The target is a YcfA family protein. The site in question combines an acidic loop, the strands beside it and a hydrophobic patch formed largely by helices. The binder is an antibody Fv with a heavy chain (HC) and a light chain (LC).

Target sequence: MVTRDFSGYDVMKVLVNKGNFERTRVRGDHVRLEWVHPDGSDVETRHVTVPLHDRVRVGTLRQIAENAGAKEFDAFCRWVDRNR

Starting design: VH: EVQLVQSGAEVKKPGESLKISCKGSGYTFTRFGIAWVRQMPGKGLEWMGMIRLKKSDTRYSPSFQGQVTISADKSITTAYLQWSSLKASDTAMYYCARAGVSSGEYFAYWGQGTLVTVSS VL: DIVMTQTPLSSPVTLGQPASISCRSSQSLDDVLNGIILSWLQQRPGQPPRLLIYKVSNRASGVPDRFSGSGAGTDFTLKISRVEAEDVGVYYCMQLYNGQTTFGGGTKVEIK

Backbone model:
């Protein structure tokens, strides 16, 4: 069974620690992340905003996964769960 | 045409400083990273680190952290690899390579190499 | 750090025969956001490295179709279906995962 129950902190940490994202800005209870291509190029960009709530709504989590580059939502959730 | 042209061979003594260069041309320099790769005589390839030119940030292999400095001058489209105090064990061929393309062709362009010889 | 282990260290091959080179990573290279960033490089004697294969199985521009790559997880393979004289050299796998790049130790392909 694939969990979708994550805090914003869990999601942000995995994206930064394992997903090649950098924190660029915190505004209130939201953090903006910018993707750094692993090979150092700047020809593709990705931006993700993560609400730092105790539980991220599934709809928001789906949008985060898509904007982060994941092709399959369940794979994204398994990845976050295994690396949090 | 994309080219990476490296500075010429160096013969140095232990303790001396050195800065070698890699000049990129034929592309927008700041849209790609530049990686440095060491190849000791008769040995394999070792990734030393890279610089992302747009943000001017660097990453180093743990083996080279604190051993070398990677930098760039965007105005002359040139990346650098620098030692403050060379050792005999720094004798090697050093390559620069352009990191990244939009298609995912990583390290498609390489410099010709710079041979560094460090001996007393 | 991810360690990349290549086998064999040396692959003497009769001209026209296949060669197969294995690369094993110390941990999975699966990347849900970026795909598997595993490349193969060729270094002919006296030359800089040349990109052959990127993202496991994609041939770089100008690379003949006798070169193919495959794999997933921790196990990756480069195959040369019919070795030609120009294929002599050292082959390296290269990974990019979580912001770090490492090379395999290399496999020398030579004509026997």
């Amino acid at each position: 069974m694939v969990t979708r129950d994550f805090s914003g902190y869990d999601v942000m940490k995995v994206l930064v620690n394992k997903g090649n994202f950098e924190r660029t800005r915190v505004r209130g209870d939201h953090v903006r992340l910018e993707w750094v291509h692993p090979d150092g190029s700047d020809v593709e960009t990705r931006h993700v905003t993560v609400p730092l709530h105790d539980r991220v709504r599934v709809g928001t989590l789906r949008q985060i996964a898509e904007n982060a580059g994941a092709k399959e939502f369940d794979a994204f959730c398994r990845w976050v769960d295994r690396n949090r | 045409e994309v080219q990476l042209v490296q500075s010429g061979a160096e013969v140095k003594k232990p303790g001396e400083s050195l800065k070698i260069s890699c000049k990129g041309s034929g592309y927008t320099f700041t849209r790609f990273g530049i990686a440095w790769v060491r190849q000791m005589p008769g040995k394999g390839l070792e990734w030393m680190g890279m610089i992302r030119l747009k943000k001017s940030d660097t990453r180093y292999s743990p083996s080279f952290q604190g051993q070398v400095t990677i930098s760039a001058d965007k105005s002359i489209t040139t990346a650098y690899l620098q030692w403050s105090s060379l050792k005999a064990s720094d004798t090697a061929m050093y390559y620069c390579a352009r990191a990244g393309v939009s298609s995912g062709e990583y390290f498609a362009y390489w410099g010709q190499g710079t041979l560094v010889t460090v001996s007393s | 750090d991810i360690v990349m282990t290549q086998t064999p260290l040396s692959s003497p091959v009769t001209l026209g025969q296949p060669a197969s080179i294995s690369c094993r990573s110390s941990q999975s290279l699966d990347d849900v956001l970026n795909g598997i960033i595993l490349s193969w490089l060729q270094q002919r004697p006296g030359q800089p490295p040349r990109l052959l294969i990127y993202k496991v199985s994609n041939r770089a521009s100008g690379v003949p179709d006798r070169f193919s790559g495959s794999g997933a997880g921790t196990d990756f393979t480069l195959k040369i279906s019919r070795v030609e004289a120009e294929d002599v050299g050292v082959y390296y796998c290269m990974q990019l995962y979580n912001g770090q790049t490492t090379f395999g130790g290399g496999t020398k392909v030579e004509i026997k």

All structures and outcomes here are computed, not measured, so real binding may differ. Numbering is sequential along each chain, and residues without an HC or LC label belong to the target.

At the start, the heavy chain's CDRs surround the target loop from V36 to E44, with HC R52, HC K54 and HC K55 forming salt bridges to E22, D42 and E34, respectively. From CDR-L1, LC L33 nestles among G19, A68, A70, F76 and W79. Each round mutates the current lead, the best design so far, and only improvements are carried forward.

In round 1, LC V32->T is expected to weaken the complex. Threonine rests against A75 and W79 as valine does, but it brings a hydroxyl to a nonpolar surface, probably a poor trade. Elsewhere, LC L33 loses touch with G19, and HC G33 loses its backbone hydrogen bond with G40.

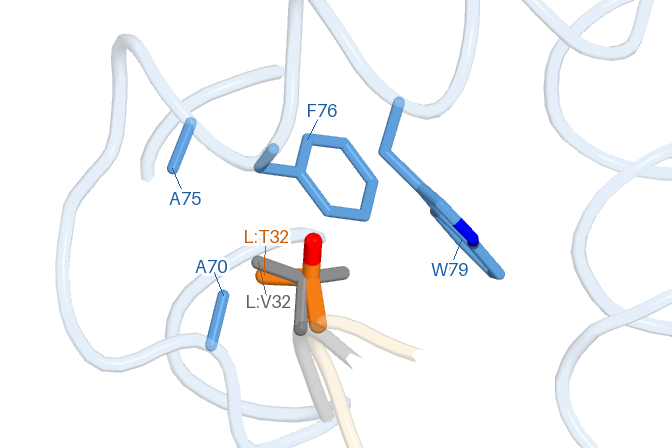
LC V32->T beside A75, F76 and W79, with the old side chain in gray, the new one in orange and target residues in blue. Throughout, dashed lines are the polar contacts of just the one model drawn; the discussion ignores those that don't recur across predictions.

Round 2's variant, HC G33->S, looks like neither a better nor a worse binder than the current lead in the prediction. This CDR-H1 glycine bonds to G40 backbone to backbone, while serine hydrogen-bonds to the backbone of D39 and G40. HC M50 also settles against D39. The arrangements seem about equivalent, and glycine stays.

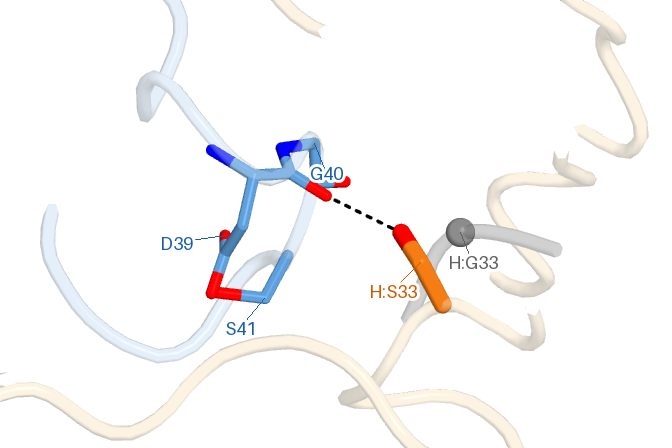
HC G33->S with target residues D39, G40 and S41.

Introducing HC Y106->L in round 3 is predicted to leave binding intact. Leucine takes over the CDR-H3 tyrosine's packing against D39, suggesting that this contact does not need a ring. The bond between HC G33 and G40 goes, perhaps offset by HC M50 meeting D39 and HC D57 moving clear of the like-charged E22. The current lead is unchanged.

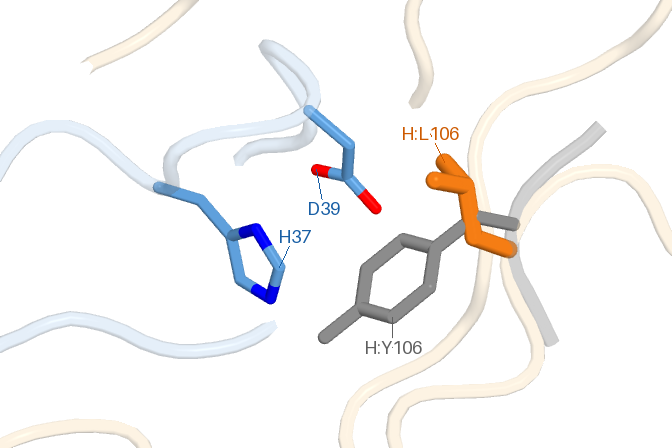
HC Y106->L with target residues H37 and D39.

In round 4, HC G33->R is expected to weaken the complex greatly. The variant cannot be placed reliably on the target, so there are no new contacts to read. Since serine is tolerated here, the likely problem is fitting a long, charged side chain where the two backbones come so close.

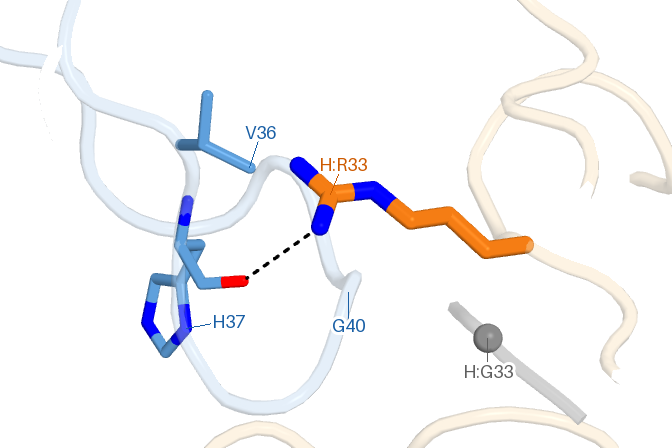
HC G33->R with target residues V36, H37 and G40.

Round 5's LC N34->G is modelled as a worse binder than the current lead. The CDR-L1 asparagine lies against W35 and hydrogen-bonds to R46, whereas glycine only grazes G69 and K71. LC V32 also slips off A75, so removing the side chain may loosen the surrounding loop.

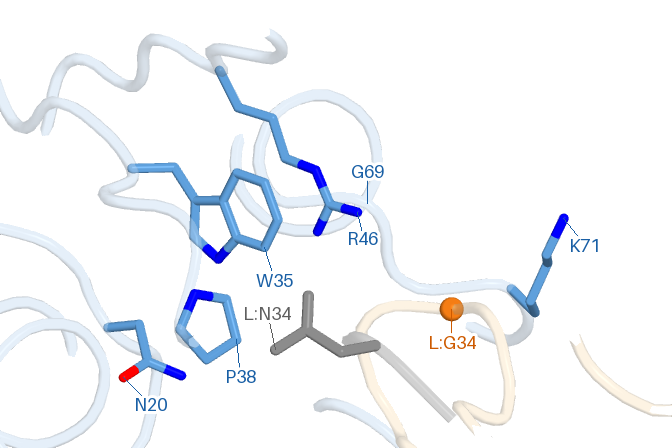
LC N34->G with target residues W35, R46, G69 and K71.

Introducing LC L33->K in round 6 is predicted to lower binding sharply. Leucine fills the hydrophobic patch around F76 and W79 while its backbone bonds to R46. With lysine, no dependable binding arrangement emerges, plausibly because burying a charge in that patch is too costly.

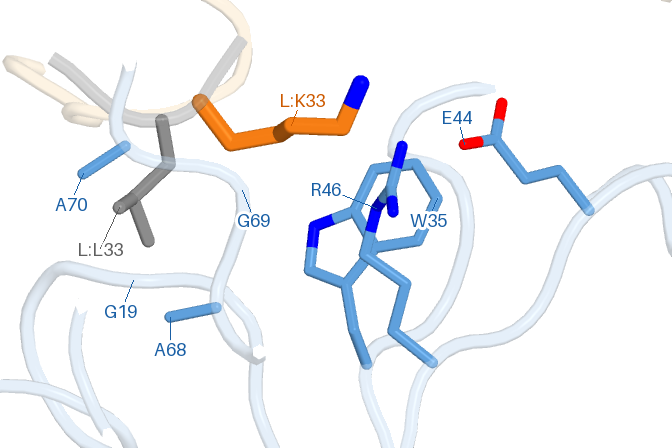
LC L33->K with target residues including G19, R46, A68 and A70.

In round 7, LC L33->Q is expected to weaken the complex severely. Again, the antibody's placement becomes uncertain. Glutamine is neutral, so charge alone cannot explain both results. More likely, the patch needs a nonpolar side chain with something like leucine's branched shape.

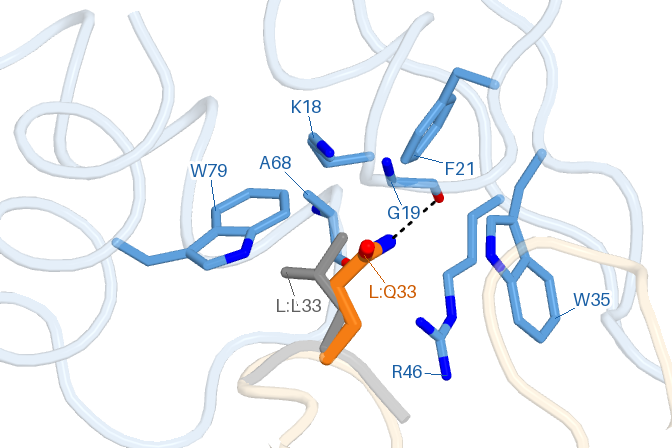
LC L33->Q with target residues including G19, F21, A68 and W79.

Round 8's variant, HC M50->Y/LC N98->E, looks like a better binder than the current lead in the model. In CDR-H2, methionine only brushes D39 and G40, while the broader tyrosine packs against P38 and D39. In CDR-L3, asparagine's hydrogen bond to the N17 backbone gives way to glutamate lying against the oppositely charged K18. LC N34 loses its contact with W35. This round cannot divide the credit between the mutations, and both enter the current lead.

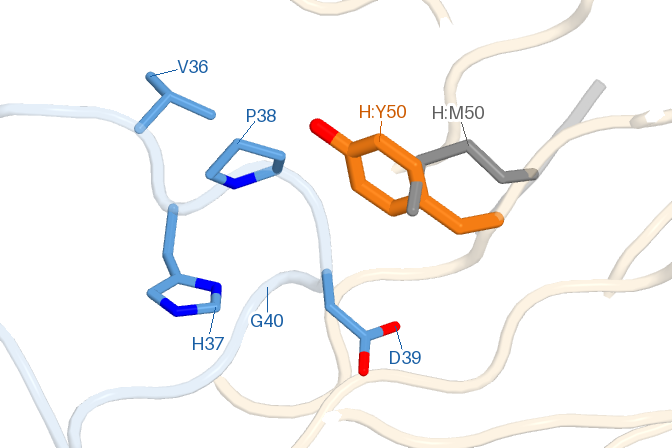
HC M50->Y with the target loop from V36 to G40.

Introducing HC I34->E in round 9 is predicted to leave binding about where it is. Both side chains make only glancing contact with D39, and nothing else at the interface changes. This CDR-H1 position seems to contribute little directly, and isoleucine stays.

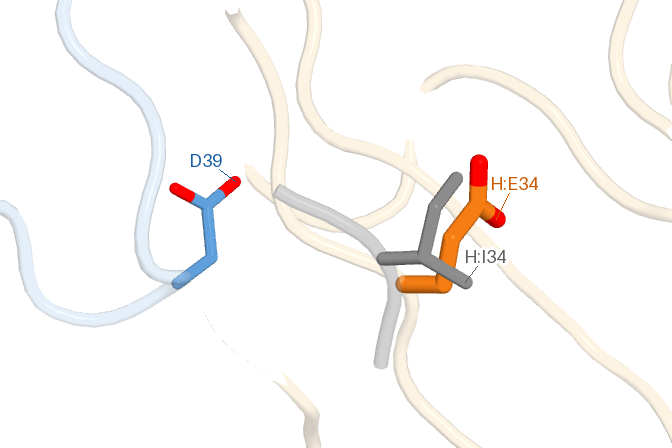
HC I34->E with target residue D39.

In round 10, HC F32->H is expected to weaken the complex. In the current lead, this CDR-H1 phenylalanine covers S41 and V43, but histidine keeps only V43. The smaller, more polar ring is probably a poorer cover for this stretch of loop.

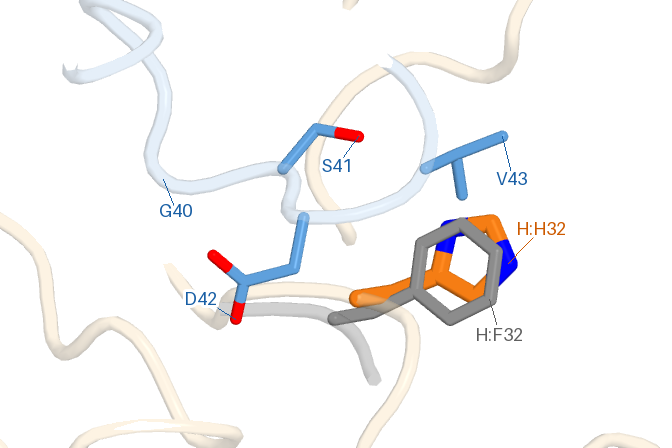
HC F32->H with the target loop from G40 to V43.

Round 11's HC R59->K/LC E98->R is modelled as a far worse binder than the current lead. In CDR-H2, arginine hydrogen-bonds to N20, while lysine finds no lasting partner. The new light-chain arginine gives up glutamate's contact with K18 for hydrogen bonds with V16 and N20.

The changes spread: some contacts form elsewhere, but HC R52 and HC K55 lose their salt bridges to E22. Repulsion from K18 or the lost heavy-chain link to N20 could shift the antibody, though neither mutation can be blamed alone.

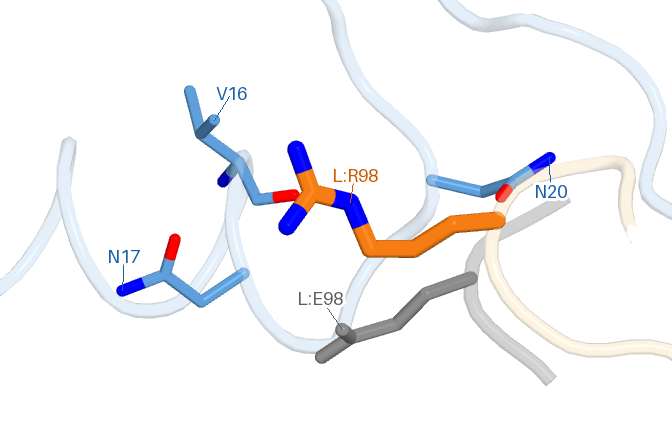
LC E98->R with target residues V16, N17 and N20, the old binder overlaid on the new pose.

Introducing LC N34->D in round 12 is predicted to lower binding. The hydrogen bond to R46 becomes a salt bridge, but LC L33 loses its backbone bond to that same arginine, and HC A99 comes away from D39. The new charge pair may draw R46 out of a more useful arrangement.

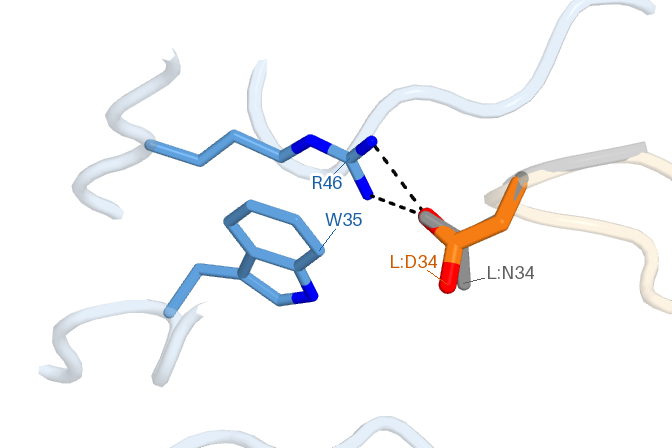
LC N34->D with target residues W35 and R46.

In round 13, HC Y50->M is expected to weaken the complex. Methionine still reaches D39 but gives up P38, and the links from HC K55 to E34 and HC R59 to N20 disappear. Because LC E98 remains, this reversal isolates the tyrosine and indicates that it contributes, probably by spanning more of the loop.

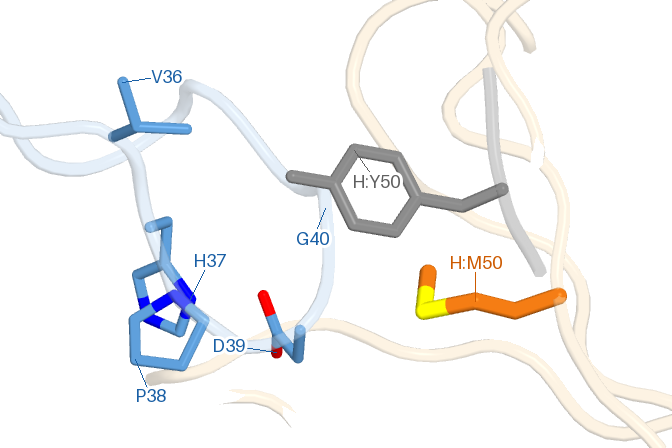
HC Y50->M with the target loop from V36 to G40.

Round 14's HC G104->K looks like a worse binder than the current lead in the prediction. The CDR-H3 glycine skims E44, yet lysine forms no stable contact with that acid or any other target residue. HC F32 loses S41, and HC K55 loses its bridge to E34. Glycine's flexibility may matter to the loop's shape, though the local contacts do not establish this.

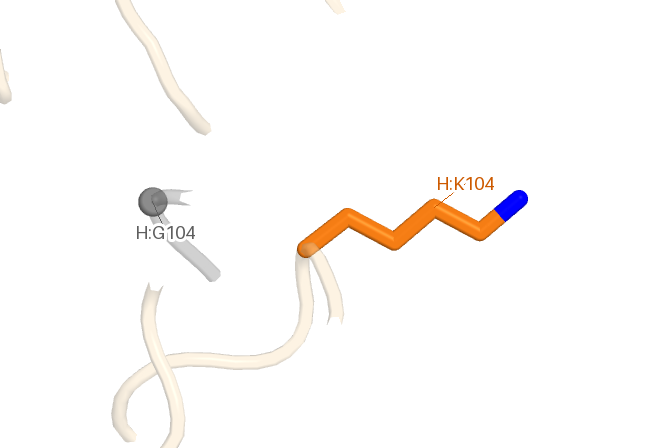
HC G104->K, with the old binder overlaid on the new pose and no target residue near enough to draw.

Introducing HC Y106->P in round 15 is predicted to reduce binding. Tyrosine now lies across H37, P38 and D39, while proline scarcely reaches D39. Leucine's tolerance in the starting design suggests that proline offers too little packing surface, or that its rigid backbone distorts CDR-H3.

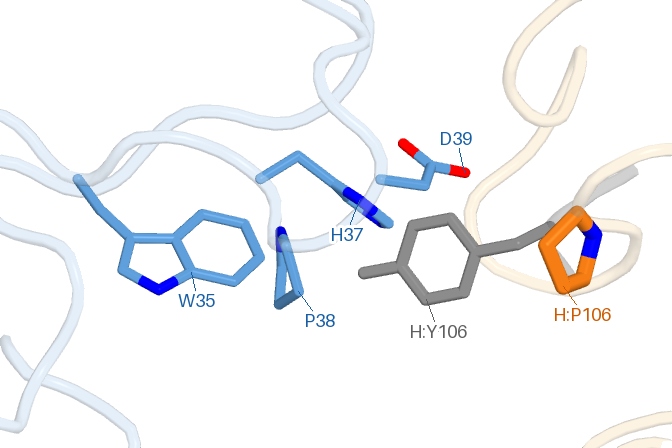
HC Y106->P with target residues W35, H37, P38 and D39.

In round 16, LC L96->K is expected to strengthen the complex. The CDR-L3 leucine rests on P38, whereas lysine forms a salt bridge with D39. Giving that enclosed acid a positive partner apparently outweighs the loss of HC A99's packing against it. The mutation joins the current lead.

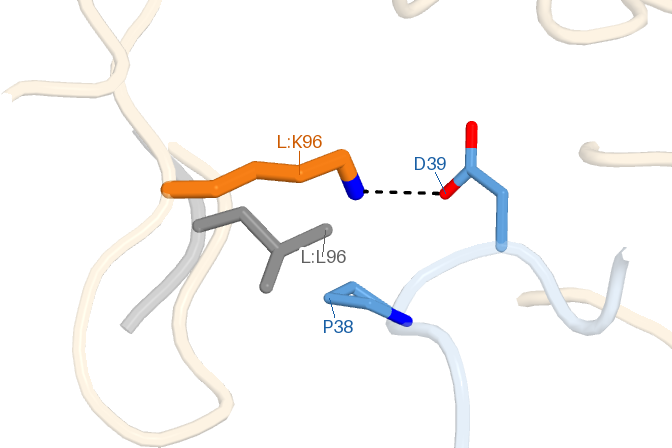
LC L96->K with target residues P38 and D39.

Round 17's HC R31->Y is modelled as a worse binder than the current lead. The CDR-H1 backbone still bonds to D42, but arginine's packing and salt bridge with that residue are replaced by tyrosine leaning on V43. Matching the loop's charge seems more valuable here than a nonpolar contact.

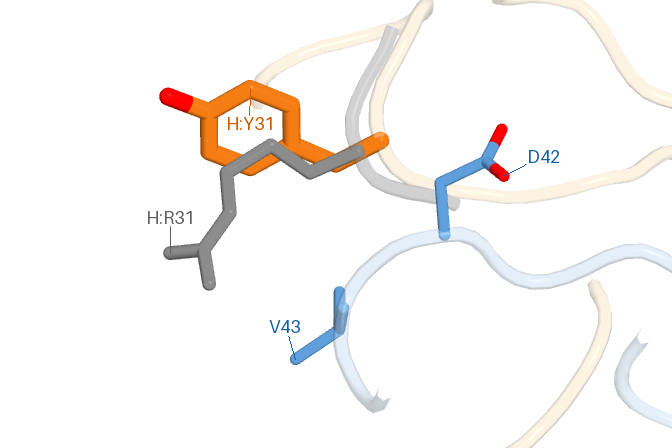
HC R31->Y with target residues D42 and V43.

Introducing HC F107->S in round 18 is predicted to raise binding. The CDR-H3 phenylalanine hardly meets D39, but with serine a backbone hydrogen bond to it forms, and HC A99 packs against it again. The smaller side chain probably lets CDR-H3 settle closer. This mutation is carried forward.

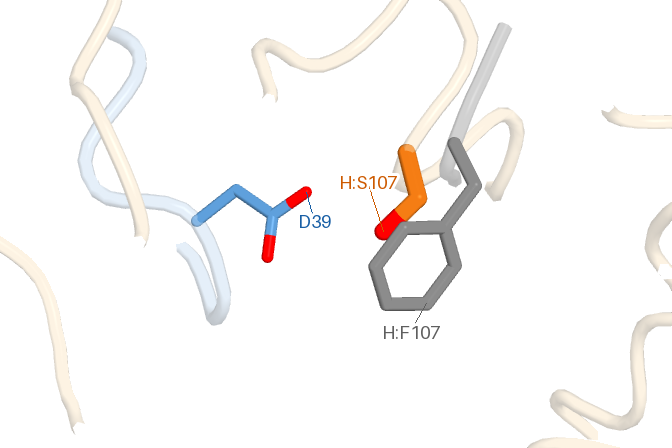
HC F107->S with target residue D39.

The best design overall carries HC M50->Y/HC F107->S/LC L96->K/LC N98->E. It is predicted to bind far better than the starting design, with a confidently modelled interface.

Final design: VH: EVQLVQSGAEVKKPGESLKISCKGSGYTFTRFGIAWVRQMPGKGLEWMGYIRLKKSDTRYSPSFQGQVTISADKSITTAYLQWSSLKASDTAMYYCARAGVSSGEYSAYWGQGTLVTVSS VL: DIVMTQTPLSSPVTLGQPASISCRSSQSLDDVLNGIILSWLQQRPGQPPRLLIYKVSNRASGVPDRFSGSGAGTDFTLKISRVEAEDVGVYYCMQKYEGQTTFGGGTKVEIK

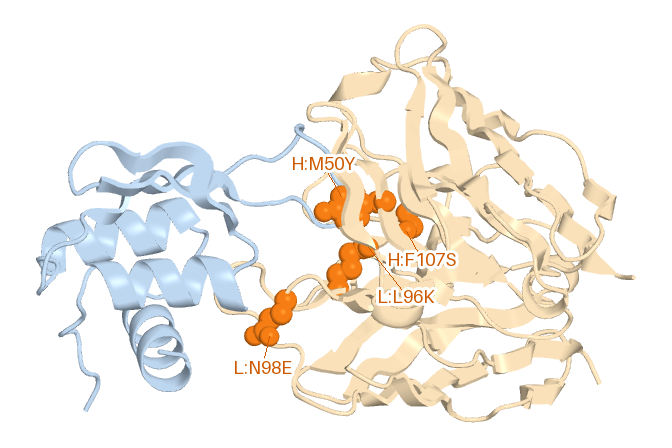
The whole final complex, with the target in pale blue, the binder in pale orange and side chains that differ from the start as orange spheres.

The predictions favor a binder that wraps the target's acidic loop and gives D39 polar partners. That means a lysine at LC 96 for the salt bridge and a small residue such as serine at HC 107 to allow the backbone bond. Around them, tyrosine at HC 50, phenylalanine at HC 32 and a substantial side chain at HC 106 supply the packing. HC 33 is best kept small, and HC 104 left as glycine.

At the hydrophobic patch, the models prefer nonpolar leucine at LC 33 and valine at LC 32, with a neutral asparagine at LC 34 to engage R46. Elsewhere they favor complementary charges: arginine at HC 31 facing D42, and the basic CDR-H2 residues facing E22 and E34. Glutamate at LC 98 pairs with K18 in the final model, though its separate contribution is untested.

The changes to avoid most are polar or charged side chains at LC 33, bulk at HC 33 and the pair HC R59->K/LC E98->R. Proline at HC 106 is also disfavored, as is a new salt bridge that comes at the cost of neighboring contacts.